# Antibody Fv substitutions against a Streptomyces oxidase family protein

The target was a pyridoxamine 5'-phosphate oxidase family protein from an unclassified Streptomyces.

Target sequence: MSRATVELPAGTRAFLTSPRTATLTTLRPDGTPHVTPVHFTFDATTGLVRVTTRAAARKARNVSAGGPAARVALCQADGFRWVTLEGRAAVTDDPACLAEAVRRYTARYRTAPPTPLDLVVVEIAVDRVLSLNL

Starting Fv, numbered sequentially along each chain: VH: QVQLQQSGSEMARPGASVKLPCKASGDFLKFHNLHWVKQRHGHGPEWIGNIHPREGKTNYAEKFKNKVTLTVDRSSRTVYMHLSRLTSEDSAVYYCTRRDRYSPTTYWGQGTSLTVSS VL: DILMTQTPLSLPVSLGDQASISCRSSQNLLGLYGVNYLEWYLQRPGQSPKLLIYKVSNRASGVPDRFSGSGSGTDFTLKISRVEAEDLGIYYCFQRGVTPHTFGGGTKLEIK

Backbone model:
Amino acid sequence: MSRATVELPAGTRAFLTSPRTATLTTLRPDGTPHVTPVHFTFDATTGLVRVTTRAAARKARNVSAGGPAARVALCQADGFRWVTLEGRAAVTDDPACLAEAVRRYTARYRTAPPTPLDLVVVEIAVDRVLSLNL
Amino acid sequence: QVQLQQSGSEMARPGASVKLPCKASGDFLKFHNLHWVKQRHGHGPEWIGNIHPREGKTNYAEKFKNKVTLTVDRSSRTVYMHLSRLTSEDSAVYYCTRRDRYSPTTYWGQGTSLTVSS
Amino acid sequence: DILMTQTPLSLPVSLGDQASISCRSSQNLLGLYGVNYLEWYLQRPGQSPKLLIYKVSNRASGVPDRFSGSGSGTDFTLKISRVEAEDLGIYYCFQRGVTPHTFGGGTKLEIK
């Protein structure tokens, strides 16, 4: 199925360039939420969010377990300004995908992410954007 | 249910081009790179390259860069491998493969047997 | 390109035997972020390859615990503790840490 790229207003794009921590919400197998702070990158061209983490991390396991219907949400906030990026997610340890995630992370946060031996990337195909005061 | 569907056999003449499909079911448009592998009769497999279905980004082994182009048609959930300027050395079984998002396993198509002969 | 050399090329066994297959890489496989992306596949006649072991020693989903992988650096081993009839076929080691990804030449596990 074709998916259109999510278009972002200029204010939202500018807000997302700030290297802030966001929260990532994933669902446990029993449907209960899990929320933790993350660093992330967003590629507006493809609508892809990347979050580096460990394969053993709850967020990664929740995504791996979640099936085709599983959705995740990532929210970046600064006071009363916020944006939430929603979509379906998958986990990969593909070396090319890891390298791209590390490159983008380093560009955004001006330092390399942690790279443990079980490094994975949570990739989120954003299909819905919510925002306020941007 | 089959995760990756390939054609069974393809025939072509030397010098021609061919377009080999790999149709995915389930989570096609999500995130896993889809890889192609060549296996000539009596030989081990060779990695050709891959494509990220959402990004469209490709990587190729050097020996295949001028032989192979990978494309994606998201509406039909199909990745195509285009082979050009065919010779008898292109006769082989071609597999598409990807990793499962839910378990540590790898899906392989059944393979397409390409025969190039005059 | 990283050359993957398997030994033996053919391994005749009796059912119930232990089997051991060696894979040697032409350079250290300590790849991206210290991870060895070394895998083992089984290909039965007329079938596509099936993943057995990933990242040197981790069994893929549904793979019996009689299969184990080990090794580091340039030397890797697949062991089968008690060979069963379903284990017969050609085994390939494979590295996917460095482009191009490369397979070993194969080891045929067959009945004596």

All structures and outcomes here were computed rather than measured, and real binding may differ.

## Step 1: heavy-chain Y102W + light-chain G34S

Heavy-chain Tyr102, in CDR-H3, lay against the target's loop residues Gly67 and Pro68, while light-chain Gly34, in CDR-L1, grazed target Leu117. The binder bearing both substitutions was predicted to fall far below the incumbent, the best design so far. The complex could not be modelled reliably, leaving no contacts to explain the drop.

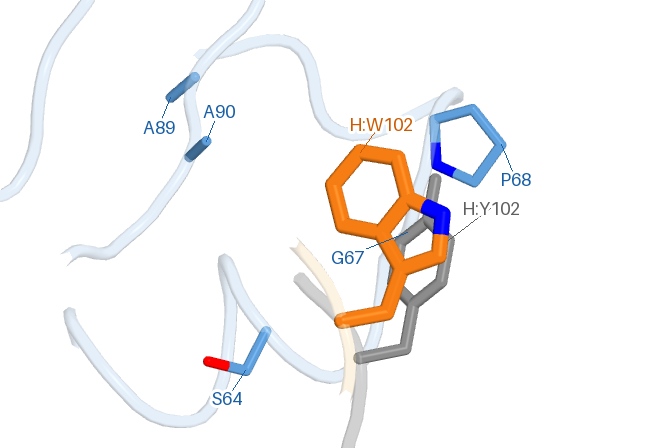
Heavy-chain Y102W near target Ser64, Gly67 and Pro68, with the old side chain gray, the new one orange and target residues blue. Only one of the repeated predictions is pictured each time, with dashes for its possible hydrogen bonds; a bond that most other predictions lack is treated as absent in the text.

## Step 2: heavy-chain E55L + light-chain R96I

Heavy-chain Glu55 (CDR-H2) formed a salt bridge with target Arg50, despite sitting near the target's acidic Asp43 and Glu100. Light-chain Arg96 (CDR-L3) formed another with target Asp93. Against the target, the pair made for a much worse predicted binder, with no dependable placement. Hydrophobic side chains cannot replace these charge pairings, which probably mattered, though neither loss was tested alone.

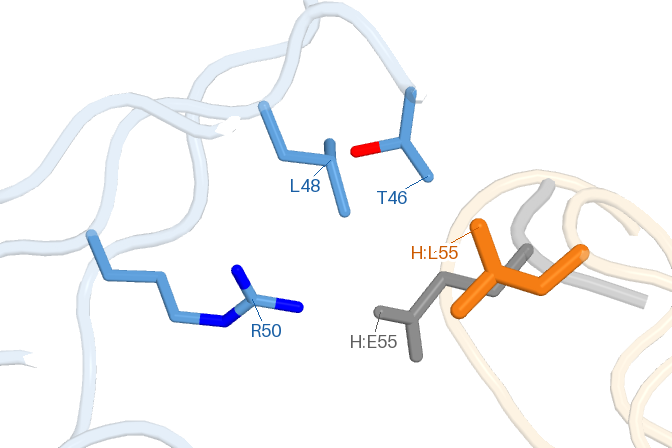
Heavy-chain E55L beside target Thr46, Leu48 and Arg50.

## Step 3: heavy-chain R54Q + S103R

Heavy-chain Arg54 (CDR-H2) hydrogen-bonded to the backbone of target Thr46 and rested on target Ala125; heavy-chain Ser103 (CDR-H3) had no lasting contact. For predicted binding, the pair was beneficial, and it became the incumbent.

Gln54 kept the hydrogen bond, so that contact evidently needed no charge, and Arg103 stayed clear of the target. Light-chain Tyr33 picked up target Leu98, while light-chain Leu32 lost both it and Pro95. These shifts did not clearly explain the gain.

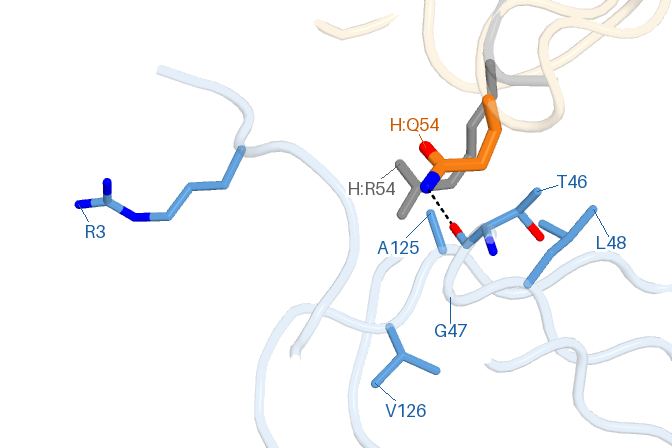
Heavy-chain R54Q with target Thr46, Leu48 and Ala125.

## Step 4: heavy-chain H52E + R101N + light-chain G97M

Heavy-chain His52 (CDR-H2) hydrogen-bonded to target Glu123, heavy-chain Arg101 (CDR-H3) leaned on target Ala90, and light-chain Gly97 (CDR-L3) brushed target Pro95. This variant underperformed the incumbent in the prediction.

Glu52 lost the hydrogen bond, Asn101 and Met97 made only glancing contacts, and heavy-chain Glu55 lost its salt bridge to target Arg50. An acid facing Glu123 may have been repelled, although the combination obscured the cause.

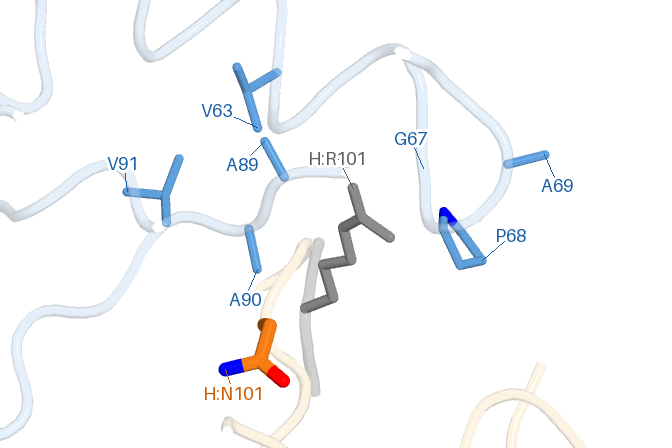
Heavy-chain R101N near target Ala89, Ala90 and Val91.

## Step 5: light-chain G97L

Light-chain Gly97 had only marginal contact with target Pro95. Leucine there made for a worse modelled binder. It reached Pro95 no better, and light-chain Tyr33 lost target Val102. The added bulk may have disturbed the neighbouring loops without finding a surface to cover.

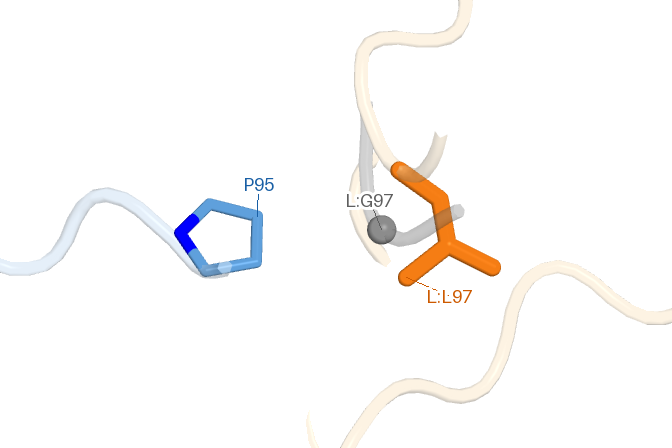
Light-chain G97L next to target Pro95.

## Step 6: light-chain Y33F

Light-chain Tyr33 (CDR-L1) covered a largely hydrophobic target patch of Leu98, Val102, Thr115 and Leu119. The substitution was computed to be neutral and was not kept. Phe33 held the same patch and added Ala99, suggesting that the ring did the work and the hydroxyl was dispensable.

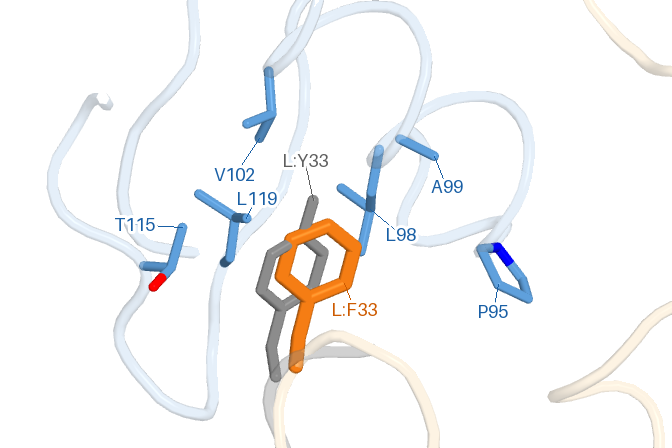
Light-chain Y33F among target Leu98, Ala99, Val102, Thr115 and Leu119.

## Step 7: heavy-chain Y102Q + light-chain G34L

Heavy-chain Tyr102 now lay against target Ser64, Gly67 and Pro68, and light-chain Gly34 skimmed target Leu117. The binder bearing this pair was expected to underperform the incumbent.

Gln102 gained a hydrogen bond to the Ser64 backbone but gave up Pro68. Leu34 made no stable contact, and light-chain Leu32 left target Ala99. Losing the ring, losing the glycine, or both could have been responsible.

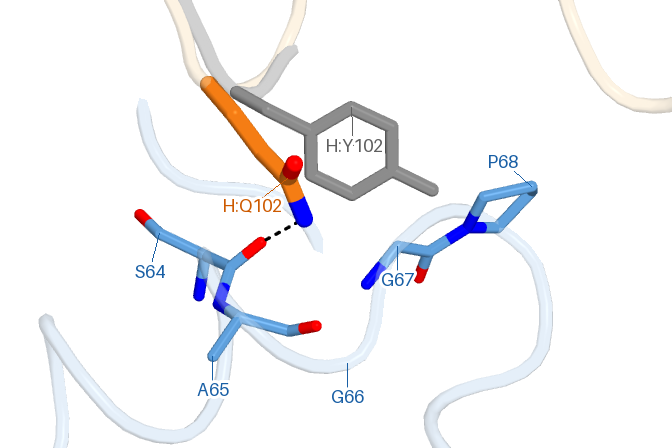
Heavy-chain Y102Q alongside target Ser64, Gly67 and Pro68.

## Step 8: light-chain G34Y

Light-chain Gly34 sat at the fringe of target Leu117. Tyrosine made for a poorer predicted binder, and it too only grazed Leu117. Serine and leucine had also appeared in unsuccessful variants, so CDR-L1 may need a backbone conformation that glycine adopts most easily.

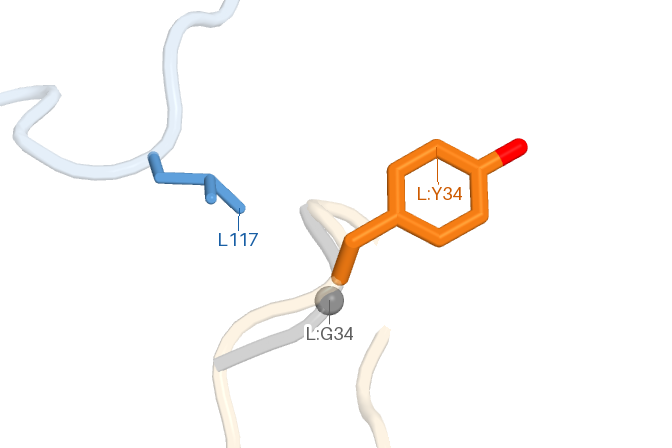
Light-chain G34Y near target Leu117.

## Step 9: heavy-chain L29I + Q54R + Y102T

In the heavy chain, Leu29 (CDR-H1) had no regular target partner, Gln54 bonded to the backbone of target Thr46, and Tyr102 contacted target Ser64, Gly67 and Pro68. Together the substitutions were detrimental to modelled binding.

Ile29 stayed off the target. The restored Arg54 kept the hydrogen bond and added target Leu48 and Ala125, while Thr102 retained only Ser64. The shorter reach at 102 or the partial reversal of step 3 could account for the decline.

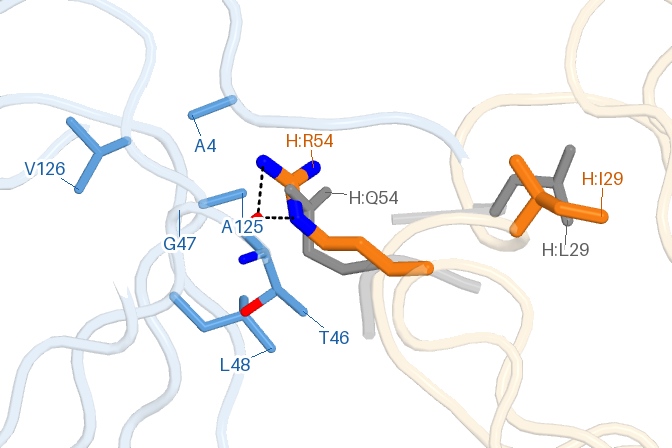
Heavy-chain Q54R and L29I, with target Thr46, Leu48 and Ala125.

## Step 10: heavy-chain K30R + Y102R + light-chain Y37D

Heavy-chain Lys30 (CDR-H1) sat near the like charge of target Arg88, and heavy-chain Tyr102 lay along target Ser64, Gly67 and Pro68. Light-chain Tyr37 (CDR-L1) rested on target Pro95 and hydrogen-bonded to the Asp93 backbone. The variant was predicted to do far worse than the incumbent.

Arg30 just brushed target Ala125, Arg102 kept only Gly67, and Asp37 lost the hydrogen bond and most of its hold on Pro95. Exchanging rings for charges probably cost packing, and Asp37 also brought an acid toward an acidic target loop.

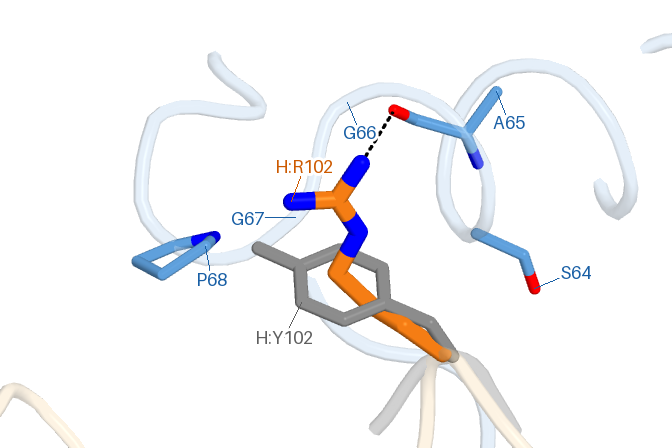
Heavy-chain Y102R by target Ser64, Gly67 and Pro68.

## Step 11: light-chain L32M

Light-chain Leu32 (CDR-L1) touched Ala99 in a target helix. Methionine left predicted binding essentially unchanged and was not adopted. Met32 had no persistent contact, which suggested that touching Ala99 contributed little.

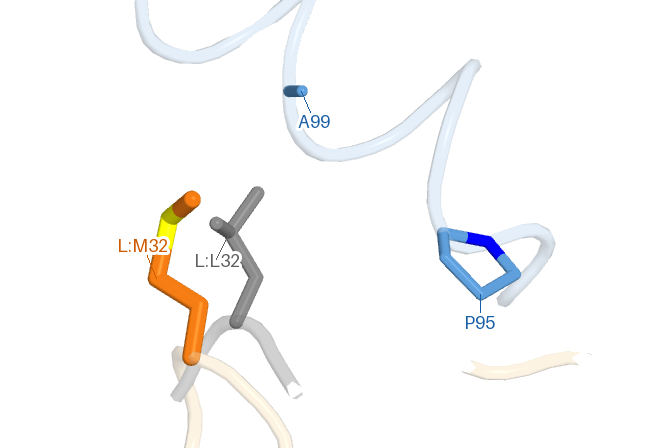
Light-chain L32M near target Pro95 and Ala99.

## Step 12: heavy-chain Y102H

Heavy-chain Tyr102 still met target Ser64, Gly67 and Pro68. Histidine was neutral for computed binding, so tyrosine stayed. His102 gave up Pro68 and hydrogen-bonded to the Ser64 backbone, while light-chain Leu32 lost target Ala99. The same changes had occurred in step 7, hinting that the decline there came from Leu34 or from the absence of a ring at 102.

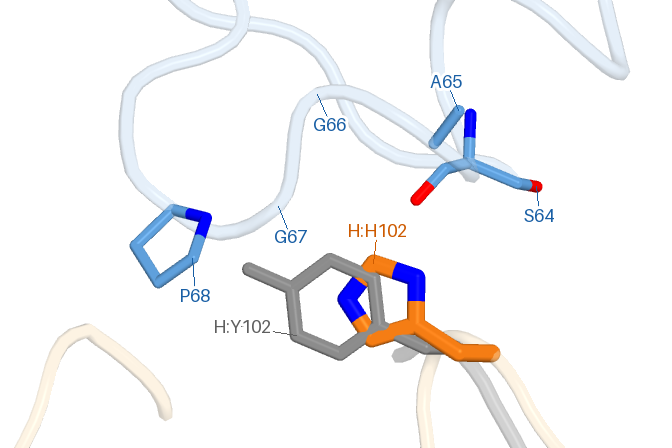
Heavy-chain Y102H with target Ser64, Gly67 and Pro68.

## Step 13: heavy-chain R101V

Heavy-chain Arg101 leaned on Ala90 in a target strand, without a salt bridge. The binder bearing R101V outperformed the incumbent by a wide predicted margin and replaced it.

The Fv shifted on the target, and Val101 settled against Thr92 and Asp93. In the heavy chain, His32 gained packing and a hydrogen bond with target Glu123, Asp27 reached target Pro68, and Phe31 released target Ala90, Glu123 and Ala125. A compact, branched, nonpolar side chain probably allowed a better overall fit. Shortening alone may not suffice, since the polar Asn101 had belonged to a weaker variant, albeit with other substitutions.

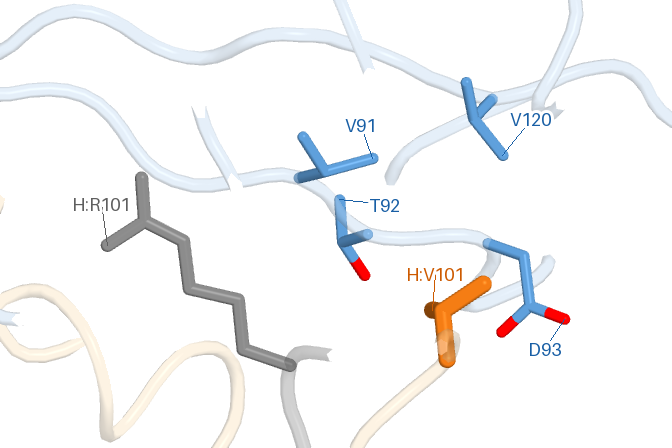
Heavy-chain R101V with target Val91, Thr92 and Asp93, the old binder laid onto the new pose.

## Step 14: heavy-chain H32Y + V101R + light-chain R96E

Heavy-chain His32 (CDR-H1) touched target Thr92 and hydrogen-bonded to Glu123, heavy-chain Val101 sat on target Thr92 and Asp93, and light-chain Arg96 paired with Asp93. These substitutions made for a far worse modelled binder.

The Fv moved again. Tyr32 lost Glu123, and Glu96 lost the salt bridge and merely grazed target Pro95. Arg101 formed its own salt bridge with Asp93, but this apparently could not offset losing the valine, the histidine's hydrogen bond and the positive charge at 96.

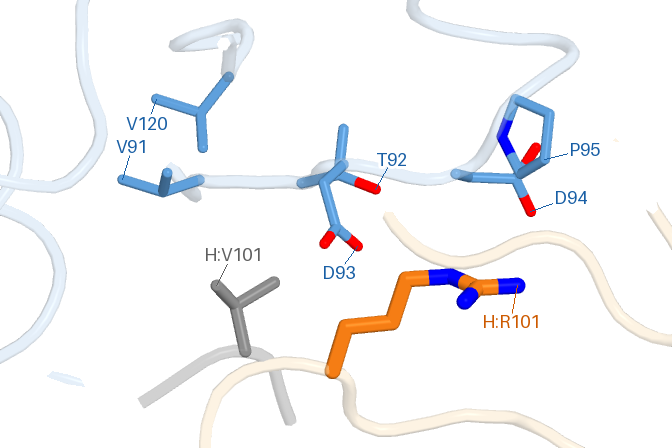
Heavy-chain V101R beside target Thr92, Asp93 and Asp94.

## Step 15: heavy-chain P53R + Y102F + light-chain Y37F

Heavy-chain Pro53 (CDR-H2) made no lasting contact. Since step 13, heavy-chain Tyr102 had lain among target Ala55, Ser64 and Val91, hydrogen-bonded to the Ala55 backbone. Light-chain Tyr37 still touched target Pro95 and bonded to the Asp93 backbone. The combination was beneficial to predicted binding and became the incumbent.

Arg53 stayed off the target, and both phenylalanines gave up their predecessors' hydrogen bonds. Phe37 kept Pro95, while Phe102 added the target's helical Ala60 and Arg61. Heavy-chain Lys30 gained hydrogen bonds to the backbone of target Ser64 and Gly66, and heavy-chain His35 to target Asp94, although light-chain Lys55 lost its salt bridge with Asp93. Closer seating of the ring at 102 was a plausible cause, but no substitution was isolated.

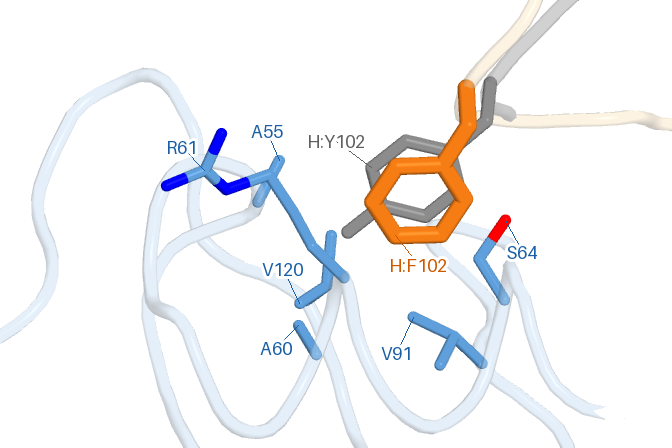
Heavy-chain Y102F among target Ala55, Ala60, Arg61, Ser64 and Val91.

## Step 16: heavy-chain F28D

Heavy-chain Phe28 (CDR-H1) had no consistent target contact. The F28D binder was predicted to perform like the incumbent and was not retained. Asp28 also stayed off the target, which probably explained why so drastic a change was tolerated. A new contact between heavy-chain Arg74 and target Ser2 brought no evident benefit.

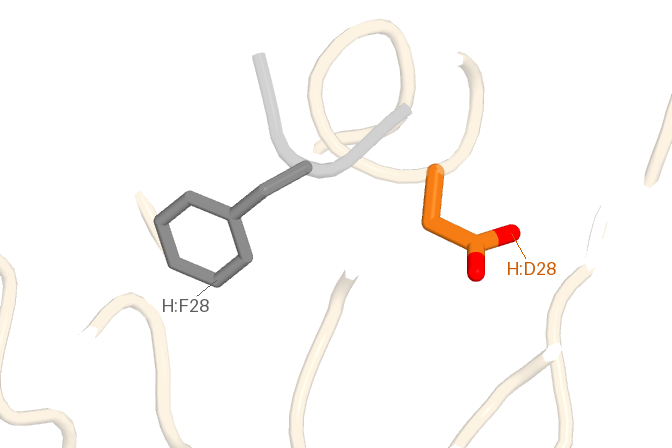
Heavy-chain F28D, with no target residue close enough to be drawn.

## The resulting design

The best design was that of step 15, carrying heavy-chain P53R + R54Q + R101V + Y102F + S103R and light-chain Y37F. Its interface was modelled with confidence, and it was predicted to bind far better than the starting Fv.

Its sequence: VH: QVQLQQSGSEMARPGASVKLPCKASGDFLKFHNLHWVKQRHGHGPEWIGNIHRQEGKTNYAEKFKNKVTLTVDRSSRTVYMHLSRLTSEDSAVYYCTRRDVFRPTTYWGQGTSLTVSS VL: DILMTQTPLSLPVSLGDQASISCRSSQNLLGLYGVNFLEWYLQRPGQSPKLLIYKVSNRASGVPDRFSGSGSGTDFTLKISRVEAEDLGIYYCFQRGVTPHTFGGGTKLEIK

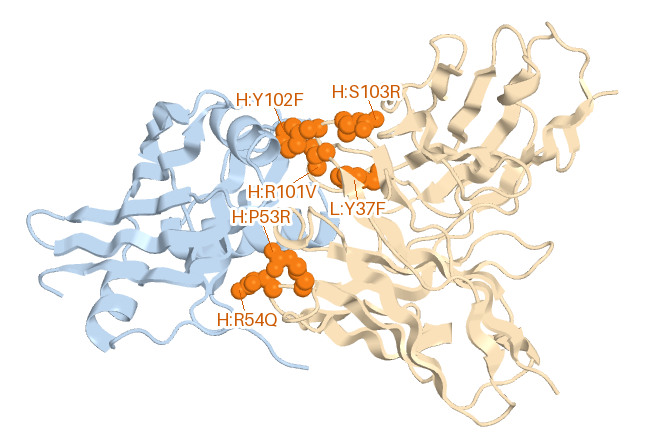
The whole final complex, with the target pale blue, the binder pale orange and side chains that differ from the start as orange spheres.

## What the predictions favored against this target

In CDR-H3, the predictions favored a small nonpolar residue at heavy-chain 101, against target Thr92 and Asp93; this was the clearest gain from a single substitution. Beside it, they favored a modestly sized ring at heavy-chain 102, with phenylalanine fitting between target Ala55, Val91 and the helix bearing Ala60, Arg61 and Ser64. Rings also suited light-chain 33, on the patch around target Val102 and Leu119, and light-chain 37, on target Pro95. Neither appeared to need a hydroxyl.

The best design's polar contacts included heavy-chain His32 and His52 with target Glu123, heavy-chain His35 with Asp94, and heavy-chain Lys30 and Gln54 with the target backbone. Salt bridges joined heavy-chain Glu55 to target Arg50 and light-chain Arg96 to target Asp93.

The predictions disfavored bulky replacements for light-chain Gly34 and Gly97. On the weaker evidence of combined substitutions, they also disfavored removing those salt bridges, placing acids opposite target Glu123 or Asp93, and putting tryptophan or a nonaromatic residue at heavy-chain 102.